The target is the RNA-directed DNA polymerase from mobile element jockey of Plakobranchus ocellatus; the sequence used here may be just one domain of it.

Target sequence: MATARTGVRNLLLYALDVAVLLIRNGTRFSEIDLKTGLHAAAATINLEKTLTVCSLYLPPNSQVSKLSLAELFEQLPKPFLVLGDFNAHSPAWGDSRRDGRGRMLEEFIAENDFILLNS

Starting binder, an 84-residue minibinder: MRFYFLGADVNAIVKNTDYTPEELAEIVSELVYPLTIKGDSTDEEIKKKVAQLEADGFDIEFYDEDGNEITLEEFLELRREARS

Computed backbone of the complex, before any changes:
Amino acid sequence: MATARTGVRNLLLYALDVAVLLIRNGTRFSEIDLKTGLHAAAATINLEKTLTVCSLYLPPNSQVSKLSLAELFEQLPKPFLVLGDFNAHSPAWGDSRRDGRGRMLEEFIAENDFILLNS
Amino acid sequence: MRFYFLGADVNAIVKNTDYTPEELAEIVSELVYPLTIKGDSTDEEIKKKVAQLEADGFDIEFYDEDGNEITLEEFLELRREARS
């Protein structure tokens, strides 16, 4: 597997939200076959230190549970980095307000000893 | 630290890495980019996103559901057909 590029592989994806992970040419990686209903794509990148990267999109009006996130994150070899638009609001990452998803993510991160990277 | 992808603020969740935040930012900026294409994105929004990624050095490829490489215009046409 030499390089992954943007790909939309079926008609349902053309009409739905798609989370894609772009990897620059020449970077060695191994794709992870995720079993999830979430919009996510993941790969392990073989750098000097290995790193699993996952692109995750949480639509603003979807019901997203701690369980569904836990099931996704359990599939990621450690160490990992999950990036994307979570459509979650919290002062913990610079929003002026906290919504229900923001609170759920704060709890999820704390309960699992994850680290939130935010500017 | 914020990770910017096509003009959107994103958050990153990390577990047990020896990489520093600066190293993670470099990896994301140079090697790996998450991308979201929303189902309700307009053709113009998608064209703009693709142009930004190509300017950043990505060679963007599109495929149909059978795995055949298609052009951006063919991809947009398939989206229009799927939405009608």
């Amino acid at each position: 597997m030499a390089t992954a590029r943007t790909g939309v592989r079926n008609l349902l994806l053309y009409a739905l939200d798609v989370a894609v992970l772009l990897i620059r040419n020449g970077t060695r990686f191994s794709e992870i076959d995720l079993k999830t209903g979430l919009h996510a794509a993941a790969a392990t990148i073989n750098l000097e230190k290995t790193l699993t990267v996952c692109s995750l999109y949480l639509p603003p009006n979807s019901q997203v549970s701690k369980l569904s996130l836990a099931e996704l994150f359990e599939q990621l070899p450690k160490p990992f980095l999950v990036l994307g638009d979570f459509n979650a609001h919290s002062p913990a990452w610079g929003d002026s307000r906290r919504d229900g998803r923001g609170r759920m993510l704060e709890e999820f991160i704390a309960e699992n000893d994850f680290i939130l990277l935010n500017s | 630290m914020r990770f910017y992808f096509l003009g959107a603020d994103v958050n990153a969740i990390v577990k047990n890495t020896d990489y520093t935040p600066e190293e993670l930012a470099e990896i994301v900026s140079e090697l790996v980019y998450p991308l979201t294409i929303k189902g309700d994105s307009t053709d113009e929004e998608i064209k703009k996103k693709v142009a930004q990624l190509e300017a950043d050095g990505f060679d963007i490829e599109f495929y149909d559901e059978d795995g055949n490489e298609i052009t951006l215009e063919e991809f947009l046409e398939l989206r229009r057909e799927a939405r009608s």

The site is largely made of exposed, hydrophobic strands. Binder strand 1 forms backbone hydrogen bonds with target F80, V82 and G84 on one side and I115 and L117 on the other. Binder strand 2 pairs with target V18, V20 and L22. Between these strands, binder helix 1 lies against target L47, L51 and L83, while binder strand 3 and helix 3 meet the target's N-terminal stretch around R5 and Y14.

All structures and affinities here are predictions, with no experimental measurements behind them. Each mutant is made from, and compared with, the best design so far, called the incumbent. Substitutions always refer to the binder.

## Mutant 1

V14→N + T17→V leaves predicted affinity about the same. In strand 1, binder V14 packs against target L81 and L117 and hydrogen-bonds to the I115 backbone. Asparagine, a polar residue poorly matched to these leucines, holds no steady contact, and loop position 17 has none before or after. The pose shifts and binder N11 loses target G84 and F86, so the contacts do not explain the level outcome. The starting design remains the incumbent.

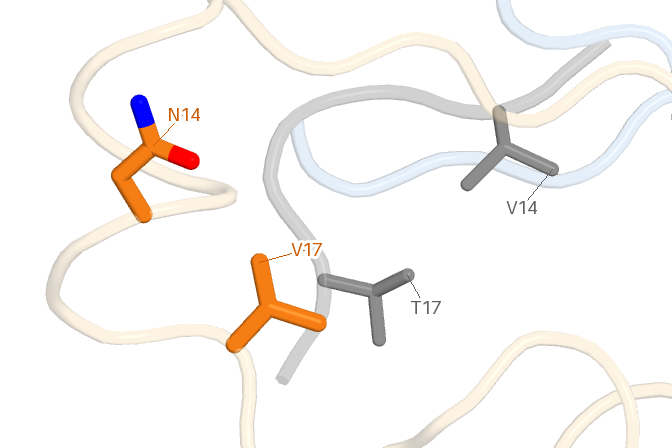
V14→N + T17→V, with the old binder laid onto the new pose and no target residue near enough to draw; close-ups show old side chains in gray, new ones in orange and target residues in blue. Dashes in these pictures mark polar contacts in a single prediction; the description keeps to bonds found in a majority of the models.

## Mutant 2

With R2→S, predicted affinity hardly moves. Neither residue at this loop position touches the target steadily, which probably makes the positive charge dispensable. Elsewhere, binder N16 gains packing on target K78 and binder A12 loses its packing on target L117. The substitution is not kept.

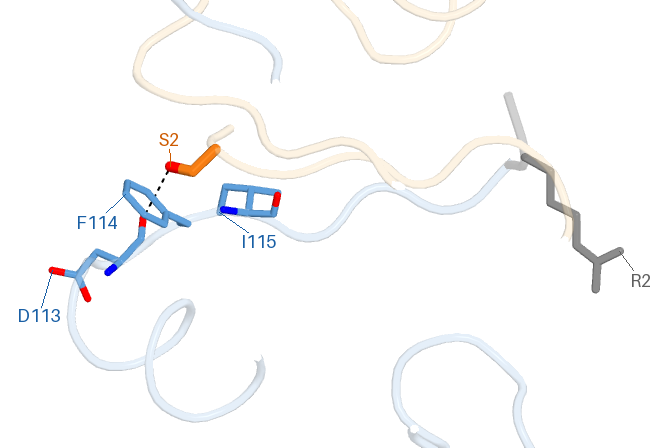
R2→S near target D113, F114 and I115, with the old binder laid onto the new pose.

## Mutant 3

F58→Y makes no appreciable difference to predicted affinity. Binder F58 sits in a loop against target L22 and R24. Tyrosine keeps the aromatic ring and this packing, and also reaches target A4. The site seems to have room for the hydroxyl without rewarding it, and F58 stays.

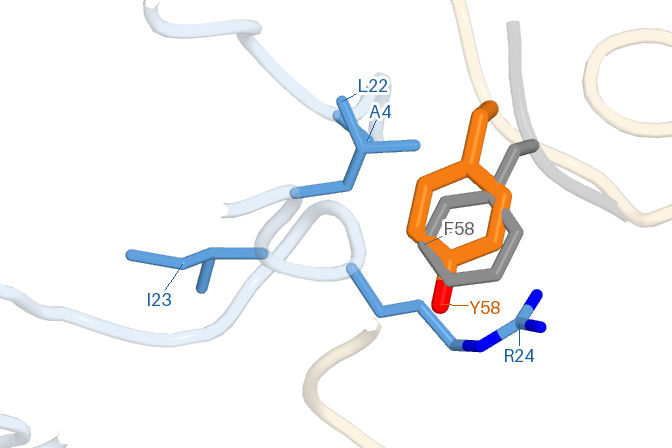
F58→Y with target A4, L22, I23 and R24.

## Mutant 4

Predicted affinity is essentially unchanged by E61→L + Y63→F. In strand 3, binder E61 forms a salt bridge with target R5, whereas leucine can only pack against the arginine. Binder Y63 has a backbone hydrogen bond to target Y14; phenylalanine merely grazes target V8 and L12. A new backbone bond between binder G57 and target A4 may offset some of the loss. Neither substitution is retained.

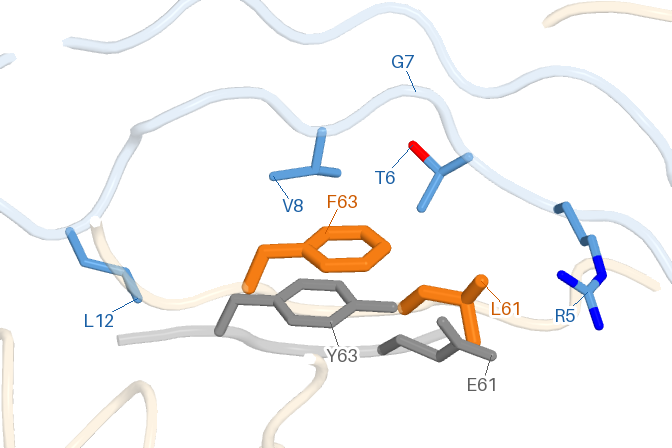
E61→L + Y63→F beside target R5, T6, G7, V8 and L12.

## Mutant 5

L24→F yields much the same predicted affinity. From helix 1, binder L24 packs on target L51 and L117, while phenylalanine keeps only L51. The ring is still hydrophobic, which may be why it is tolerated, but its bulk buys no new contact. L24 stays.

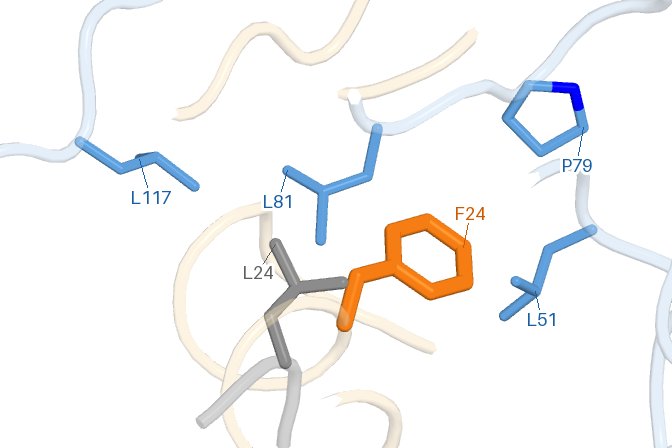
L24→F among target L51, P79, L81 and L117.

## Mutant 6

For N11→Q + F58→M, predicted affinity is level with the incumbent's. Binder N11, in strand 1, bonds to the target G84 backbone and packs on F86, W93 and L116. The longer glutamine gives up L116 but adds a hydrogen bond to the F86 backbone. Methionine at binder position 58 keeps target L22 and exchanges R24 for A4. These look like even trades, and the pair is dropped.

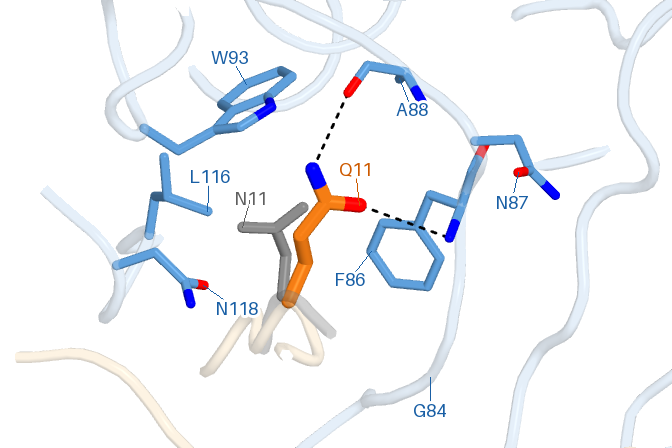
N11→Q with target G84, F86, W93, L116 and their neighbors.

## Mutant 7

F5→W + E65→A has little effect on predicted affinity. Binder loop position 5 makes no steady target contact with either ring. E65, also in a binder loop, only brushes target R9, N10 and Y14, and alanine still brushes R9 and N10. The glutamate forms no salt bridge with R9, so there is probably little to lose. The incumbent stands.

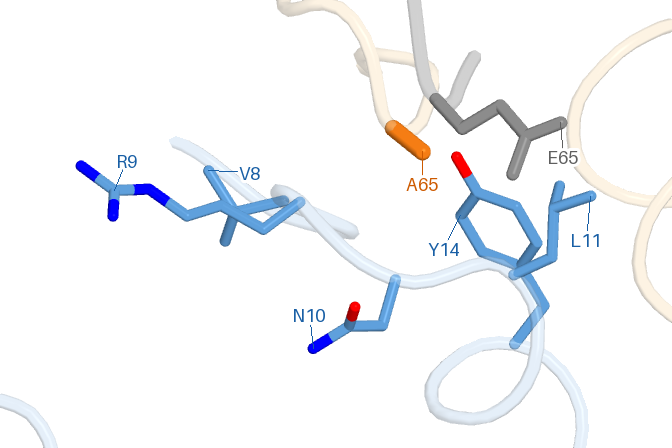
E65→A near target V8, R9, N10, L11 and Y14.

## Mutant 8

After L31→K + L78→I, predicted affinity stays roughly where it was. Binder L31, in helix 1, bonds to the target R24 backbone and packs on L47. Lysine does the same, plausibly using the hydrocarbon part of its side chain in place of leucine. In helix 3, isoleucine loses the packing that binder L78 has on target Y14, with no evident net cost. Both leucines stay.

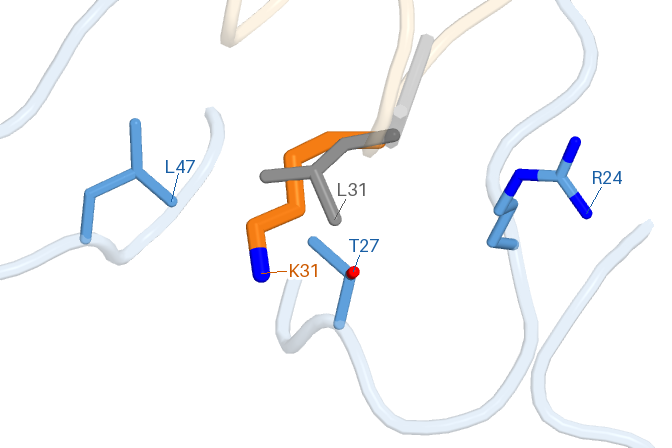
L31→K beside target R24, T27 and L47.

## Mutant 9

D59→P + R79→K neither raises nor lowers predicted affinity noticeably. Proline removes the salt bridge and packing between binder loop residue D59 and target R5. In helix 3, lysine still packs on target Y14 but lacks the hydrogen bond that binder R79 makes to its backbone. Together with mutant 4, this suggests that neither salt bridge to R5 is essential by itself. The pair is set aside.

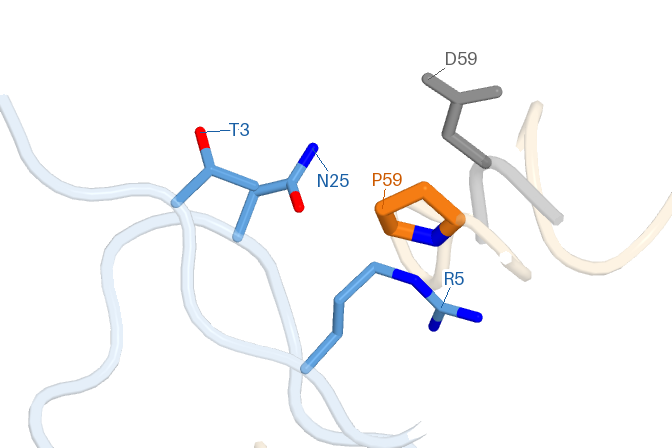
D59→P near target T3, R5 and N25.

## Mutant 10

On its own, F58→M gives comparable predicted affinity. Methionine keeps the packing on target L22 and loses that on R24, while binder R83 gains target A15. A flexible hydrophobic chain can apparently stand in for the ring here, though it offers no advantage. The incumbent keeps F58.

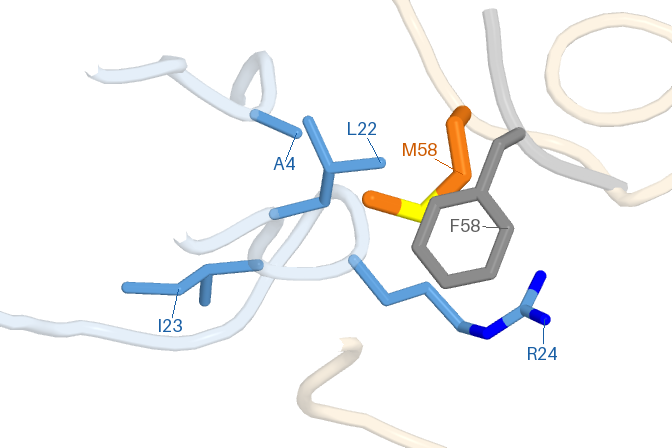
F58→M with target A4, L22, I23 and R24.

## Mutant 11

Predicted affinity holds steady with R2→K + A82→R. Binder position 2 again makes no stable contact. In helix 3, binder A82 scarcely reaches target Y14 and A15, whereas the long arginine packs on L13 and Y14. Binder L78 and R83 also gain packing nearby. More contact along this flank does not bring a better prediction, and neither substitution is adopted.

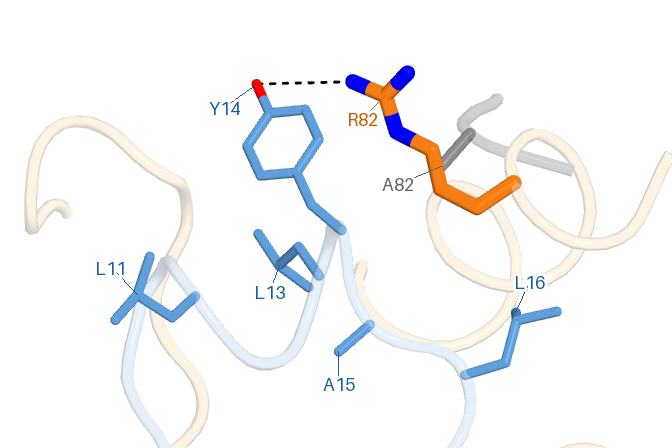
A82→R with target L11, L13, Y14, A15 and L16.

## Mutant 12

I13→V results in no clear change in predicted affinity. Binder I13 points from strand 1 into a hydrophobic cluster of target F73, F86, I109 and F114. Valine, a carbon shorter, loses F86 and F114 but packs on V82 and keeps the backbone bond to it. Being branched, nonpolar and suited to strands, it probably preserves what the position needs. I13 stays.

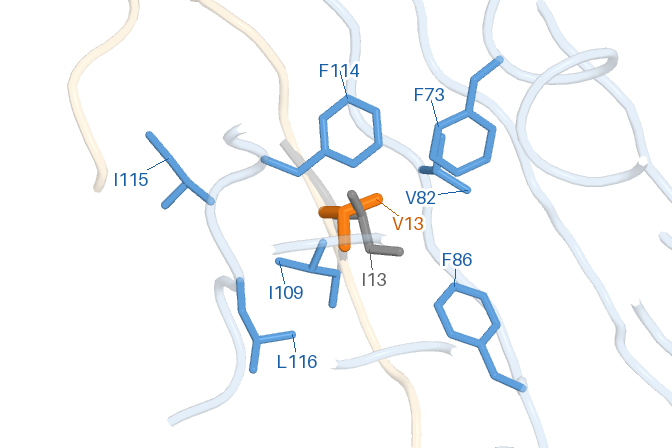
I13→V among target F73, V82, F86, I109, F114, I115 and L116.

## Mutant 13

Y19→I + K38→M comes out about even in predicted affinity. Binder loop residue Y19 packs on target K49 and L51 and hydrogen-bonds to the K49 backbone; isoleucine makes no steady contact. At binder loop position 38, methionine keeps lysine's packing on target Y57 and adds D17. The pose shifts, with binder Y4 replacing N11 as the backbone partner of target G84, so the separate effects are hard to read. The incumbent is unchanged.

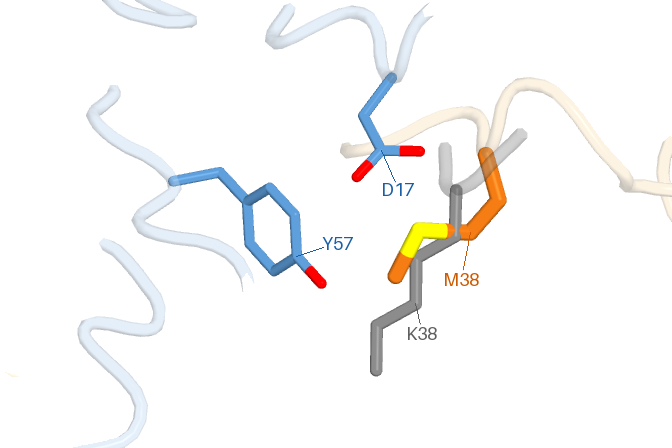
K38→M with target D17 and Y57.

## Mutant 14

Y63→N leaves predicted affinity close to the incumbent's. The small polar residue in binder strand 3 only skims target V8, and the backbone hydrogen bond to target Y14 disappears. Mutant 4 also loses that bond without a net penalty, so it seems to contribute little. Y63 is retained.

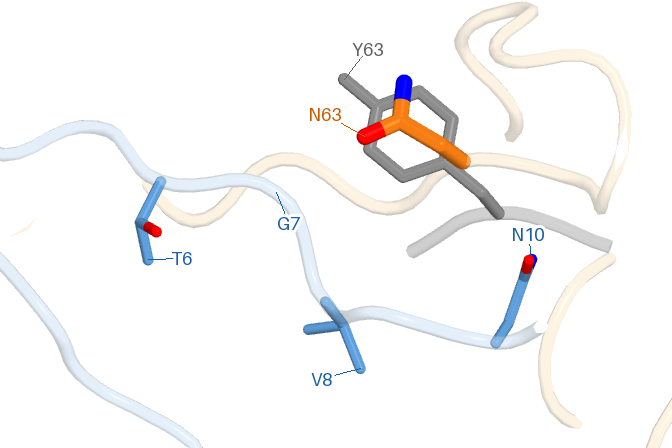
Y63→N near target T6, G7, V8 and N10.

## Mutant 15

With R2→E + L31→N, predicted affinity is much higher. Binder N31 keeps the backbone bond to target R24 and trades leucine's packing on L47 for packing and a hydrogen bond with T27. A short amide suits the threonine's hydroxyl, and lysine in mutant 8 makes no such bond. Binder E2, like R2, has no steady contact.

The other side of the interface also rearranges: binder V10 moves onto target F86 and W93, and binder N11 leaves target G84 and F86. The T27 bond is a plausible source of the gain, but neither substitution is tested alone, and the charge reversal could act indirectly. Both are carried forward in the new incumbent.

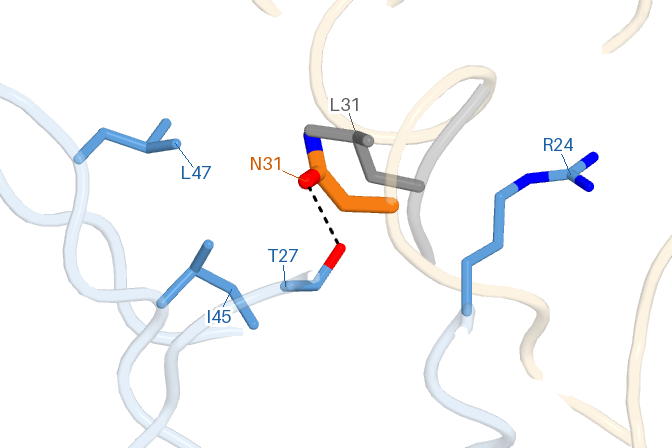
L31→N with target R24, T27, I45 and L47.

## Mutant 16

V32→A + F58→L gives much lower predicted affinity. In strand 2, binder V32 packs on target L21 and I45, which alanine can barely reach. Binder F58 now covers target L22, I23 and R24; leucine keeps R24 and gains A4, but loses L22 and I23. Either change could leave hydrophobic surface poorly covered. The tolerated tyrosine and methionine at position 58 both keep L22, so that loss may matter, but it cannot be separated from the loss at position 32. Mutant 15 remains the incumbent.

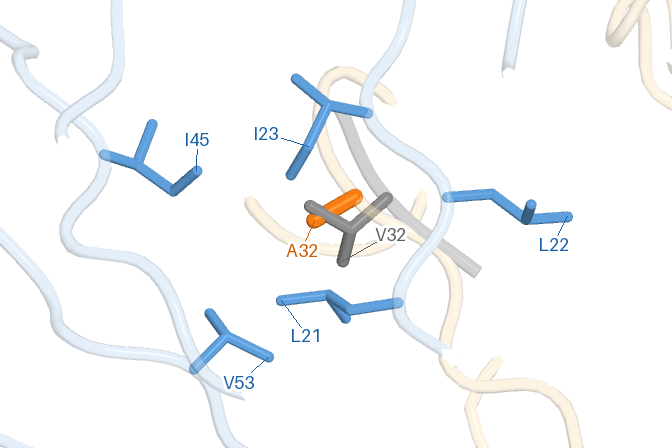
V32→A among target L21, L22, I23, I45 and V53.

## Mutant 17

Predicted affinity is higher with N11→L. In the incumbent, binder N11 lies against target N118 and S119 and hydrogen-bonds to S119. Leucine instead packs on target F86 and W93 and restores the backbone bond to G84. Asparagine and glutamine also reach these rings in earlier designs, so the likely advantage is a nonpolar side chain that is easier to bury against them.

Binder F3 also gains packing on target L81, L83 and L117. Binder D9 loses a hydrogen bond to target H89 but escapes the like charge of target D95, which may help. The substitution is kept.

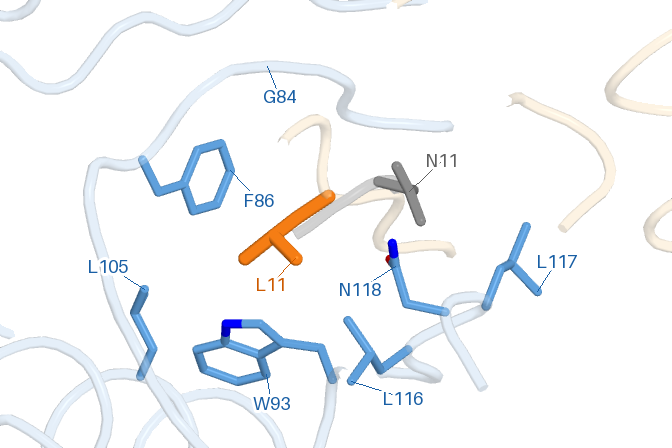
N11→L with target G84, F86, W93, L116 and surrounding residues.

## What the target wants

The best design overall is mutant 17, carrying R2→E + N11→L + L31→N. Its predicted affinity is much higher than that of the starting binder, and its interface is modelled with confidence.

Final sequence: MEFYFLGADVLAIVKNTDYTPEELAEIVSENVYPLTIKGDSTDEEIKKKVAQLEADGFDIEFYDEDGNEITLEEFLELRREARS

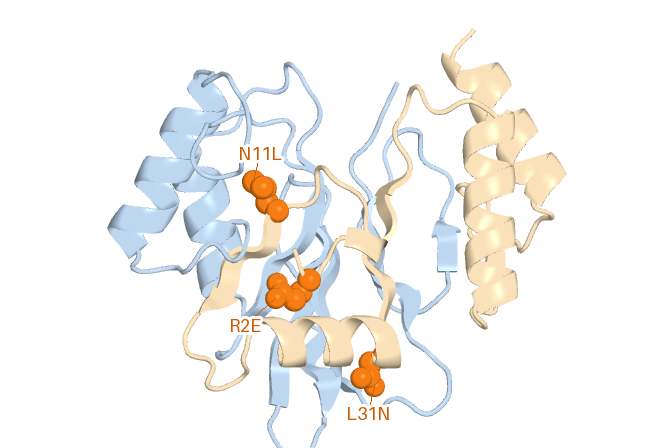
The final complex, with the target in pale blue, the binder in pale orange and the side chains that differ from the start as orange spheres.

The predictions favor a binder that pairs with the target's exposed strands and covers their hydrophobic side chains. Along binder strand 1, they favor leucine at position 11 against target F86 and W93, and accept isoleucine or valine at 13 against F73 and I109. Binder F3, V14, L24, I27 and V28 cover the patch formed by target L47, L51, L81, L83 and L117, though the changes tried at 14 and 24 show some tolerance.

Around binder strand 2, the predictions favor asparagine at 31, bonded to target T27, with the caveat that it is tested only alongside E2. They also favor keeping V32 against target L21 and I45, and a large side chain on target L22 at position 58: phenylalanine, or tyrosine or methionine as tested in the starting design.

The change to avoid is shrinking positions 32 and 58 together to alanine and leucine. Extra bulk at 24 brings no predicted gain, and neither does adding or removing contacts with target R5 and Y14.